# Reading an antibody interface with nucleoid-associated protein DSY81_02700

The target, bacterial nucleoid-associated protein DSY81_02700: MSTGDLGGLFQQAQKMQKELKAVQEDLKQRTVLGESGSGLIKVYASGQQEVLKVEIDPEVVDPEDIEMLEDLVLVAVQQALEKAKELSDQETSRVTGGMSFPGMA

The starting binder, an antibody Fv: VH: EVKLQESGGGLVQPGGSMKLSCVASGFDFTATELSWVRQSPEKGLEWVAEIMKYKKHIATHYAESVKGKFIISRDDSKSRLYLQMNSLRAEDTGIYYCVLWQHGPKANEYWGQGTSVTVSS VL: DIQLTQSPAFMAASPGEKVTITCSVSSSKKSDDNHWYQQKSETSPKPWIYGTDLLDSGVPVRFSGSGSGTSYSLTISSMEAEDAATYYCQQKSKKQYTFGGGTKLEIK

Backbone model:
């Protein structure tokens, strides 16, 4: 392997690192939606898995069955966070070609 | 494996009634949202109605074009979804699909193959 | 009430061409719940892209979705023969579901 081949590999790795950082900055601005109860509960999260907003339709609020509301909110939150993870994985894979780095999970 | 199969379509006269059925298998029916979507050459794909049941709570919603005419219902013991269609008109003609959305962290959406409804004299 | 307008209604593309299909939403209110379906002849629509830009299971990575607000798109980076189909966009809003009119994509 020549010195030029090693320098080319180093530049390629640095380019990928810059692109991965750009993906992470972009994900901060992305929003994903988790929902349950046919959209009666909606949870918004960022592409970095931060919960941003919860919307609850009064139709699903029953003071005599709060357990239902709790269950539906939990489902919507879990879905929002899972979509955020899937979005991050999808966008990262477009940069790495499917290669994983330690700590990217 | 989730499978959906519609039945009950056919030819019906304007003003008539018809009941569609959808049999579902391969999933926990009680943790699902169920809907009907229809397709025609004139209007393309058109959502018709949905029903969600969670424990004792039931929520139904209808497209404005069918509100008051169609009734969606489900029988969890038979894993069946129904659509009662009344006061049918020519614009209700189309292929009717049963659609299931499985609730959970990884939501999945399944479509049946459709049943044909023709409203014509 | 939300209306979805897809453009173009028809198009053809050669193998390897980039394809972009657009979906305009009539409301100015923000919505993050834009979806795409693929329908081939004599079959039911198949979920294809959900949440604006997430690929459904088994969808080739040459597909992508994007957009926000009133403008959304589906893109195929390099057309393949198997991509010939009709594509529908869908808006899911609280208690309201609306489909676009469809875009029929053919292979040259």

The site spans a target loop, Ser36 to Gly39, neighbouring strands, and a helical surface running roughly from Glu67 to Arg94. Hydrophobic residues such as Met68, Leu72 and Leu87 lie among charged ones.

Binder residues are marked HC (heavy chain) or LC (light chain), and unmarked residues are the target's. Numbering is sequential along each chain. All structures and binding effects here are computed, not measured. Each mutant is built on and compared with the current lead, initially the starting binder.

## 1. HC G104E + LC Y50F + LC L54I + LC K95M

If these edits were made, would binding suffer?

Prediction: Yes, severely. In the lead, LC Tyr50 hydrogen-bonds to Glu86, LC Lys95 pairs with Glu59, LC Leu54 rests on the helix, and HC Gly104 grazes Val75 and Gln79. The mutant cannot be placed reliably. Removing the hydroxyl and the positive charge may hurt, but no single edit can be blamed.

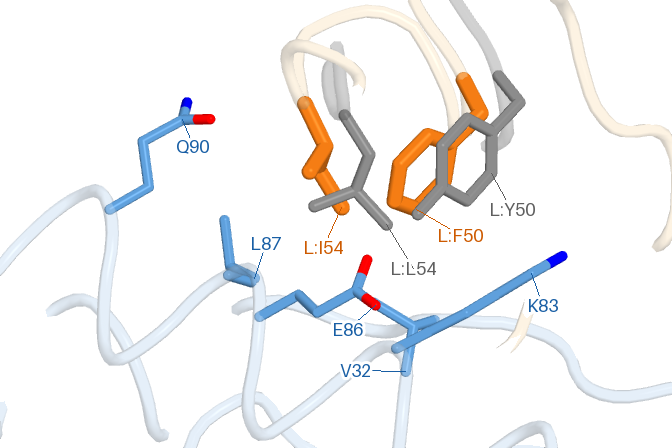
LC L54I and LC Y50F near Lys83, Glu86 and Leu87, with old side chains gray, new ones orange and target residues blue. These views use one predicted model apiece and draw its polar contacts as dashes; a bond that most other predictions lack is treated as absent in the text.

## 2. HC M52F

How does this CDR-H2 edit affect affinity?

Prediction: Affinity increases. HC Met52 lies against Gly37, and phenylalanine keeps that contact while also reaching Leu72. A flat, nonpolar ring plausibly suits the space between a glycine and a leucine. HC Lys106 also gains a salt bridge to Glu86. This mutant becomes the current lead.

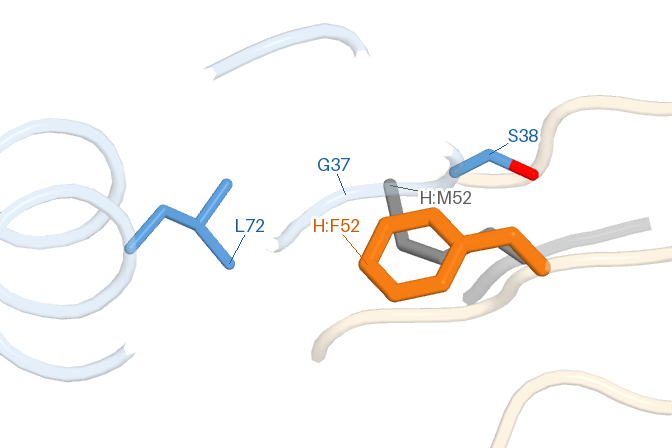
HC M52F with Gly37, Ser38 and Leu72.

## 3. LC L54M

Should I expect this CDR-L2 edit to leave binding intact, or change it?

Prediction: Change it, much for the worse. LC Leu54 sits against Lys83, Glu86 and Leu87, whereas methionine trades Lys83 for Gln90. LC Lys95 gains a salt bridge to Asp57, but hydrogen bonds to Ser38 and Arg94 disappear. Leucine's shape, beyond its hydrophobicity, seems to matter.

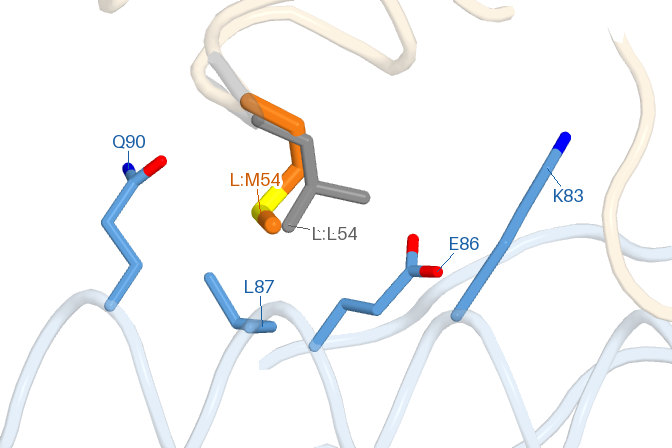
LC L54M with Lys83, Glu86, Leu87 and Gln90.

## 4. HC F52Q + LC D33T + LC L55F

Would binding suffer with these edits?

Prediction: Yes, greatly, and the modelled placement is uncertain. The edits replace the ring against Gly37 and Leu72, a CDR-L1 aspartate beside Leu33 and Glu35, and a leucine whose backbone bonds to Gln90. Polar glutamine may suit Leu72 poorly, though its effect is not isolated.

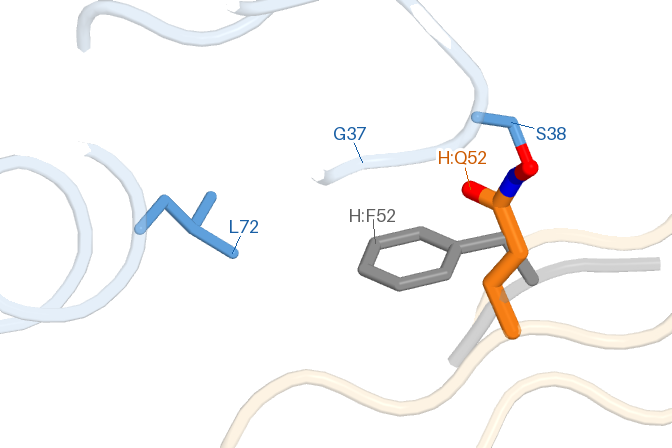
HC F52Q with Gly37, Ser38 and Leu72.

## 5. HC Y54R

What does this CDR-H2 edit do to affinity?

Prediction: Affinity falls sharply. HC Tyr54 covers Met68, Asp71 and Leu72 and hydrogen-bonds to Asp71. Arginine forms a salt bridge with Asp71 but leaves Leu72, and HC Glu33 loses hold of Ser38. A charge pair apparently cannot replace the ring's packing.

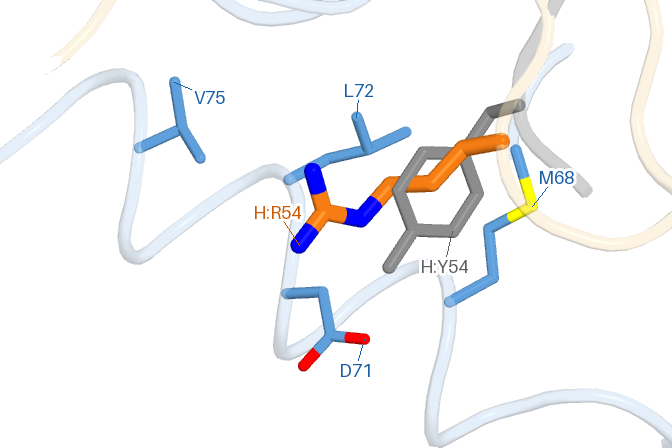
HC Y54R with Met68, Asp71 and Leu72.

## 6. HC F52Y

Should I expect an added hydroxyl to change binding?

Prediction: Yes, for the worse. Tyrosine touches Gly37 and Leu72 just as phenylalanine does, so local contacts do not explain the result. Farther away, HC Pro105 leaves Gln78 and HC Ala107 leaves Gln79, perhaps because the binder shifts to accommodate the hydroxyl.

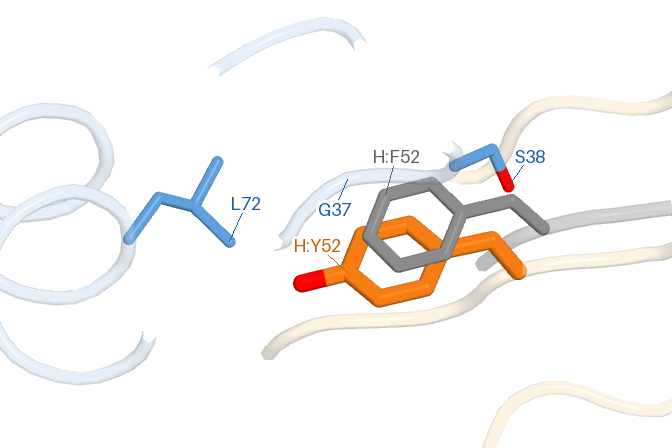
HC F52Y with Gly37, Ser38 and Leu72.

## 7. HC A59G + HC G104S + HC A107S + LC L54I

If these edits were combined, would binding suffer?

Prediction: Yes, it would weaken. LC Ile54 keeps Leu87 but drops Lys83 and Glu86. HC Ser107 only brushes Gln79, where alanine was seated, and HC positions 59 and 104 lose their faint contacts. HC Glu33 also releases Ser38. These losses seem to outweigh new contacts elsewhere, including one with Val75.

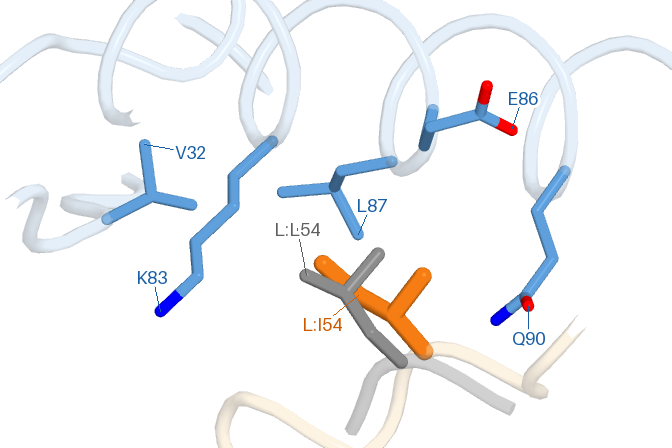
LC L54I with Lys83, Glu86 and Leu87.

## 8. HC Y54N

How does affinity respond to asparagine here?

Prediction: It drops steeply. Asparagine touches Met68 and hydrogen-bonds to Asp65, but gives up tyrosine's contacts with Asp71 and Leu72. HC Glu33 again loses Ser38. Both arginine and asparagine find a polar partner yet abandon Leu72, suggesting that covering this hydrophobic patch matters more.

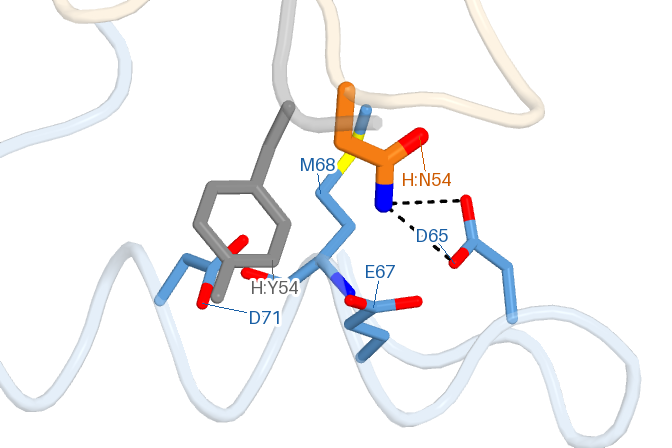
HC Y54N with Asp65, Met68 and Asp71, the old binder laid onto the new pose.

## 9. HC G104L + HC A107F + LC Y50P + LC L55Y

Should I expect these edits to leave binding intact?

Prediction: No, it becomes much weaker, and no dependable binding arrangement emerges. Two small CDR-H3 residues near Gln79 grow bulky, proline removes LC Tyr50's contacts with Lys83 and Glu86, and a ring enters beside Gln90. Crowding and lost contacts are both plausible causes.

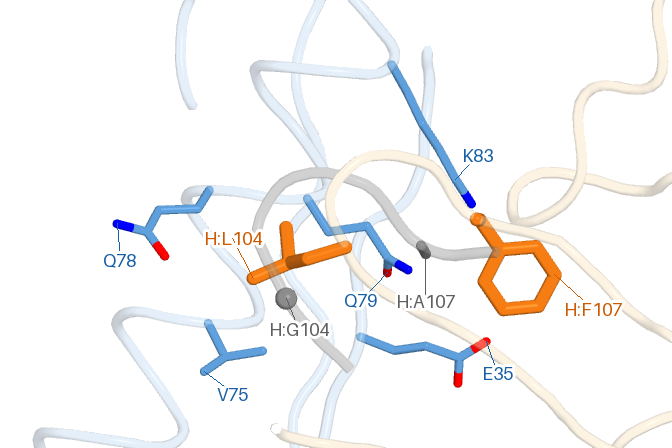
HC G104L and HC A107F with Val75, Gln78 and Gln79.

## 10. HC F52Y + HC G104V + HC K106R + LC L54G

Would these edits cost the design any binding?

Prediction: Yes, a great deal, and the mutant's position is unresolved. HC F52Y is already unfavorable alone, and LC L54G deletes the side chain against Lys83, Glu86 and Leu87. The roles of valine near Val75, and of arginine replacing the lysine paired with Glu86, remain unknown.

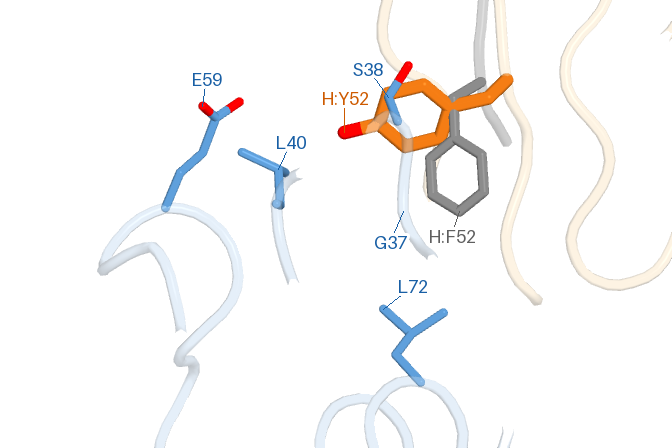
HC F52Y with Gly37, Ser38 and Leu72, the mutant laid onto the earlier design's pose.

## 11. HC K55R + LC Y50T + LC L54T

What is the effect of these edits on affinity?

Prediction: Affinity decreases greatly, with no trustworthy model of the complex. Arginine retains the charge that HC Lys55 offers Glu67 and Asp71. The threonines shorten two side chains resting on Lys83, which seems the likelier problem, though the effects cannot be separated.

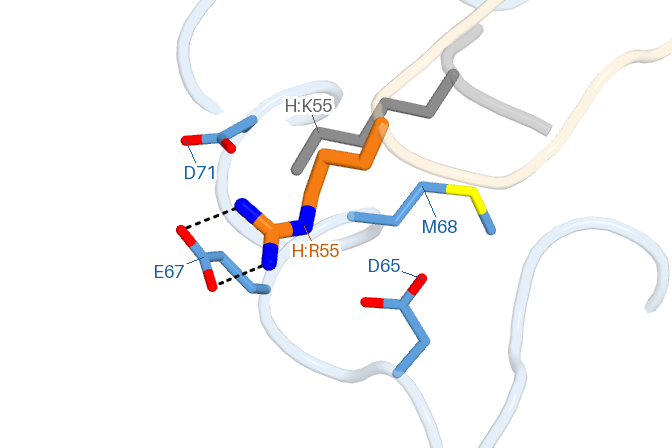
HC K55R with Asp65, Glu67, Met68 and Asp71.

## 12. HC E33D + LC S31T + LC K95R

Should I expect these edits to preserve binding, or change it?

Prediction: Leave it about the same. The shorter HC Asp33 loses the hydrogen bond to Ser38, and LC Thr31 drifts from Lys42. However, LC Arg95 keeps the Glu59 salt bridge and adds Leu40, while LC Asp32 pairs with Lys42. Gains may offset losses, and the lead is unchanged.

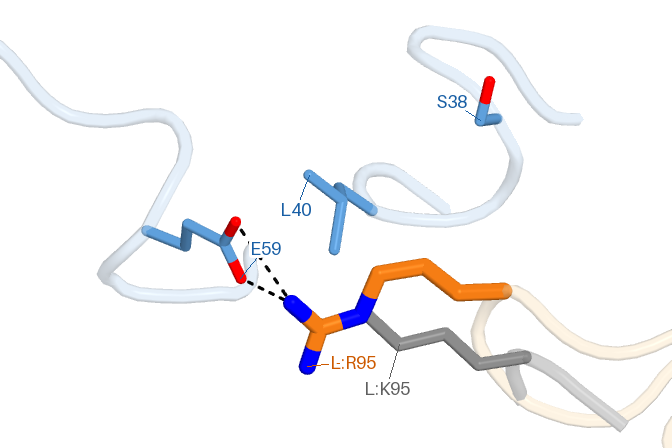
LC K95R with Ser38, Leu40 and Glu59.

## 13. LC L55N

If this CDR-L2 edit were made, would binding suffer?

Prediction: No, it would hold steady. LC Leu55 hydrogen-bonds to Gln90 through its backbone. Asparagine keeps that bond and also nestles against Gln90, so a hydrophobic side chain seems unnecessary here. The lead keeps leucine.

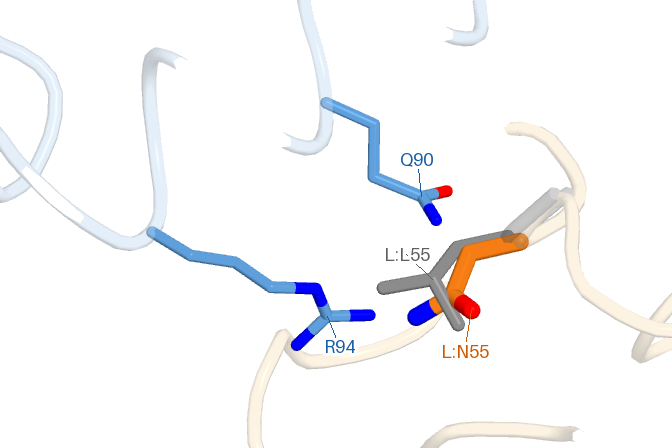
LC L55N with Gln90 and Arg94.

## 14. LC L55Y

How does tyrosine at the same position affect affinity?

Prediction: Affinity decreases. Tyrosine leans on Gln90, but the backbone hydrogen bond is gone, even as HC His103 gains contact with Val75. The large ring may displace the backbone in a way that leucine and asparagine do not.

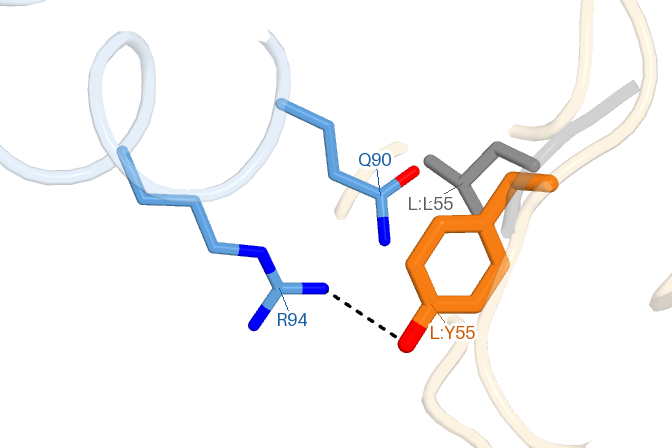
LC L55Y with Gln90 and Arg94.

## 15. HC K55R + HC H103L + HC P105A

Should I expect these edits to leave binding intact, or change it?

Prediction: Change it, for the better. HC Arg55 keeps Glu67, swaps Asp71 for Asp65 as a salt-bridge partner, and lies along Met68. HC Ala105 retains Gln78 and adds a backbone hydrogen bond to Gln79, possibly because alanine has the backbone NH that proline lacks. HC Leu103 makes no lasting contact, where histidine made only faint ones.

HC Gln102 gains a bond to Glu35's backbone, while HC Lys106 and LC Tyr50 lose their bonds to Glu86. Credit belongs to the set, which becomes the current lead. Its success suggests arginine was not the main problem in mutant 11.

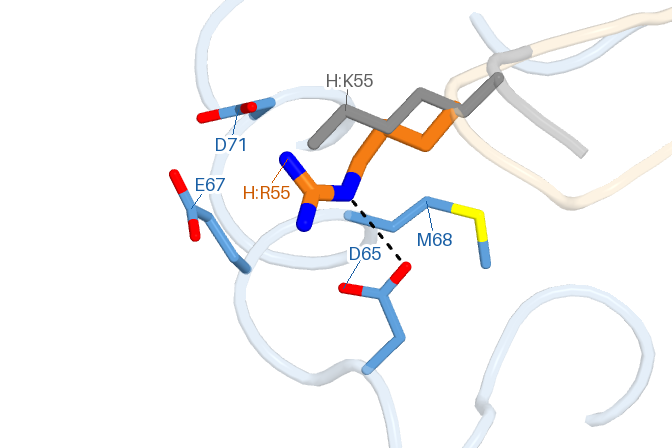
HC K55R with Asp65, Glu67, Met68 and Asp71.

## 16. HC H57F + LC S31L + LC D32E + LC D53A

With these edits, would binding suffer?

Prediction: No, it would improve. HC His57 touches only Met68, whereas phenylalanine also reaches Leu40, Glu59 and Val60, a largely hydrophobic patch. LC Leu31 leaves Lys42, but the longer LC Glu32 forms a salt bridge with it. LC Ala53 gives up the Arg30 salt bridge and bonds to Gln90 through its backbone.

Elsewhere, LC Lys30 pairs with Glu55, LC Tyr50 regains Glu86, and LC Lys94 loses Asp57. The edits are not tested separately, and all carry into the new lead.

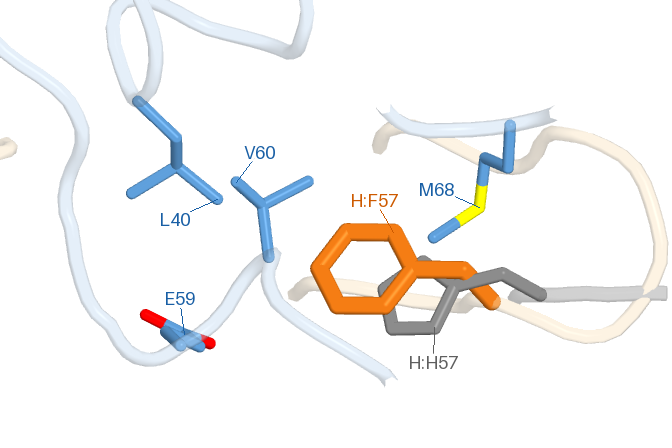
HC H57F with Leu40, Glu59, Val60 and Met68.

## What this target wants

The best design is mutant 16, with a confidently modelled interface and far better predicted binding than the start. It carries HC M52F + K55R + H57F + H103L + P105A and LC S31L + D32E + D53A.

Its sequence: VH: EVKLQESGGGLVQPGGSMKLSCVASGFDFTATELSWVRQSPEKGLEWVAEIFKYRKFIATHYAESVKGKFIISRDDSKSRLYLQMNSLRAEDTGIYYCVLWQLGAKANEYWGQGTSVTVSS VL: DIQLTQSPAFMAASPGEKVTITCSVSSSKKLEDNHWYQQKSETSPKPWIYGTALLDSGVPVRFSGSGSGTSYSLTISSMEAEDAATYYCQQKSKKQYTFGGGTKLEIK

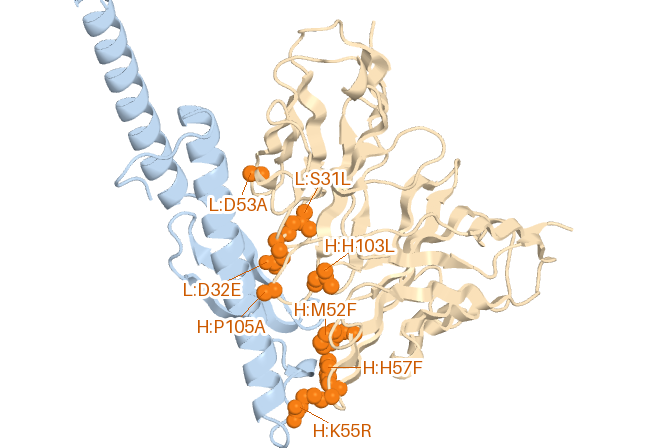
The final complex, target pale blue and binder pale orange, with side chains that differ from the start as orange spheres.

The predictions favor an aromatic CDR-H2: HC Phe52 against Gly37 and Leu72, HC Tyr54 over Met68, Asp71 and Leu72, and, on evidence from a combined mutant, HC Phe57 near Leu40 and Val60. On the helix they favor LC Leu54, with LC Tyr50 beside it and room for LC position 55's backbone to reach Gln90.

Around these, the best model matches charges: HC Arg55 with Asp65 and Glu67, LC Lys95 with Asp57 and Glu59, and LC Glu32 with Lys42. HC Glu33 holds the Gly37–Ser38 loop, and small HC Ala105 fits against Gln78 and Gln79.

The predictions argue against trading HC Tyr54's ring for a polar contact, adding a hydroxyl to HC Phe52, reshaping LC Leu54, or placing tyrosine at LC position 55. Replacing HC Gly104 also looks risky, though it is only tried alongside other edits.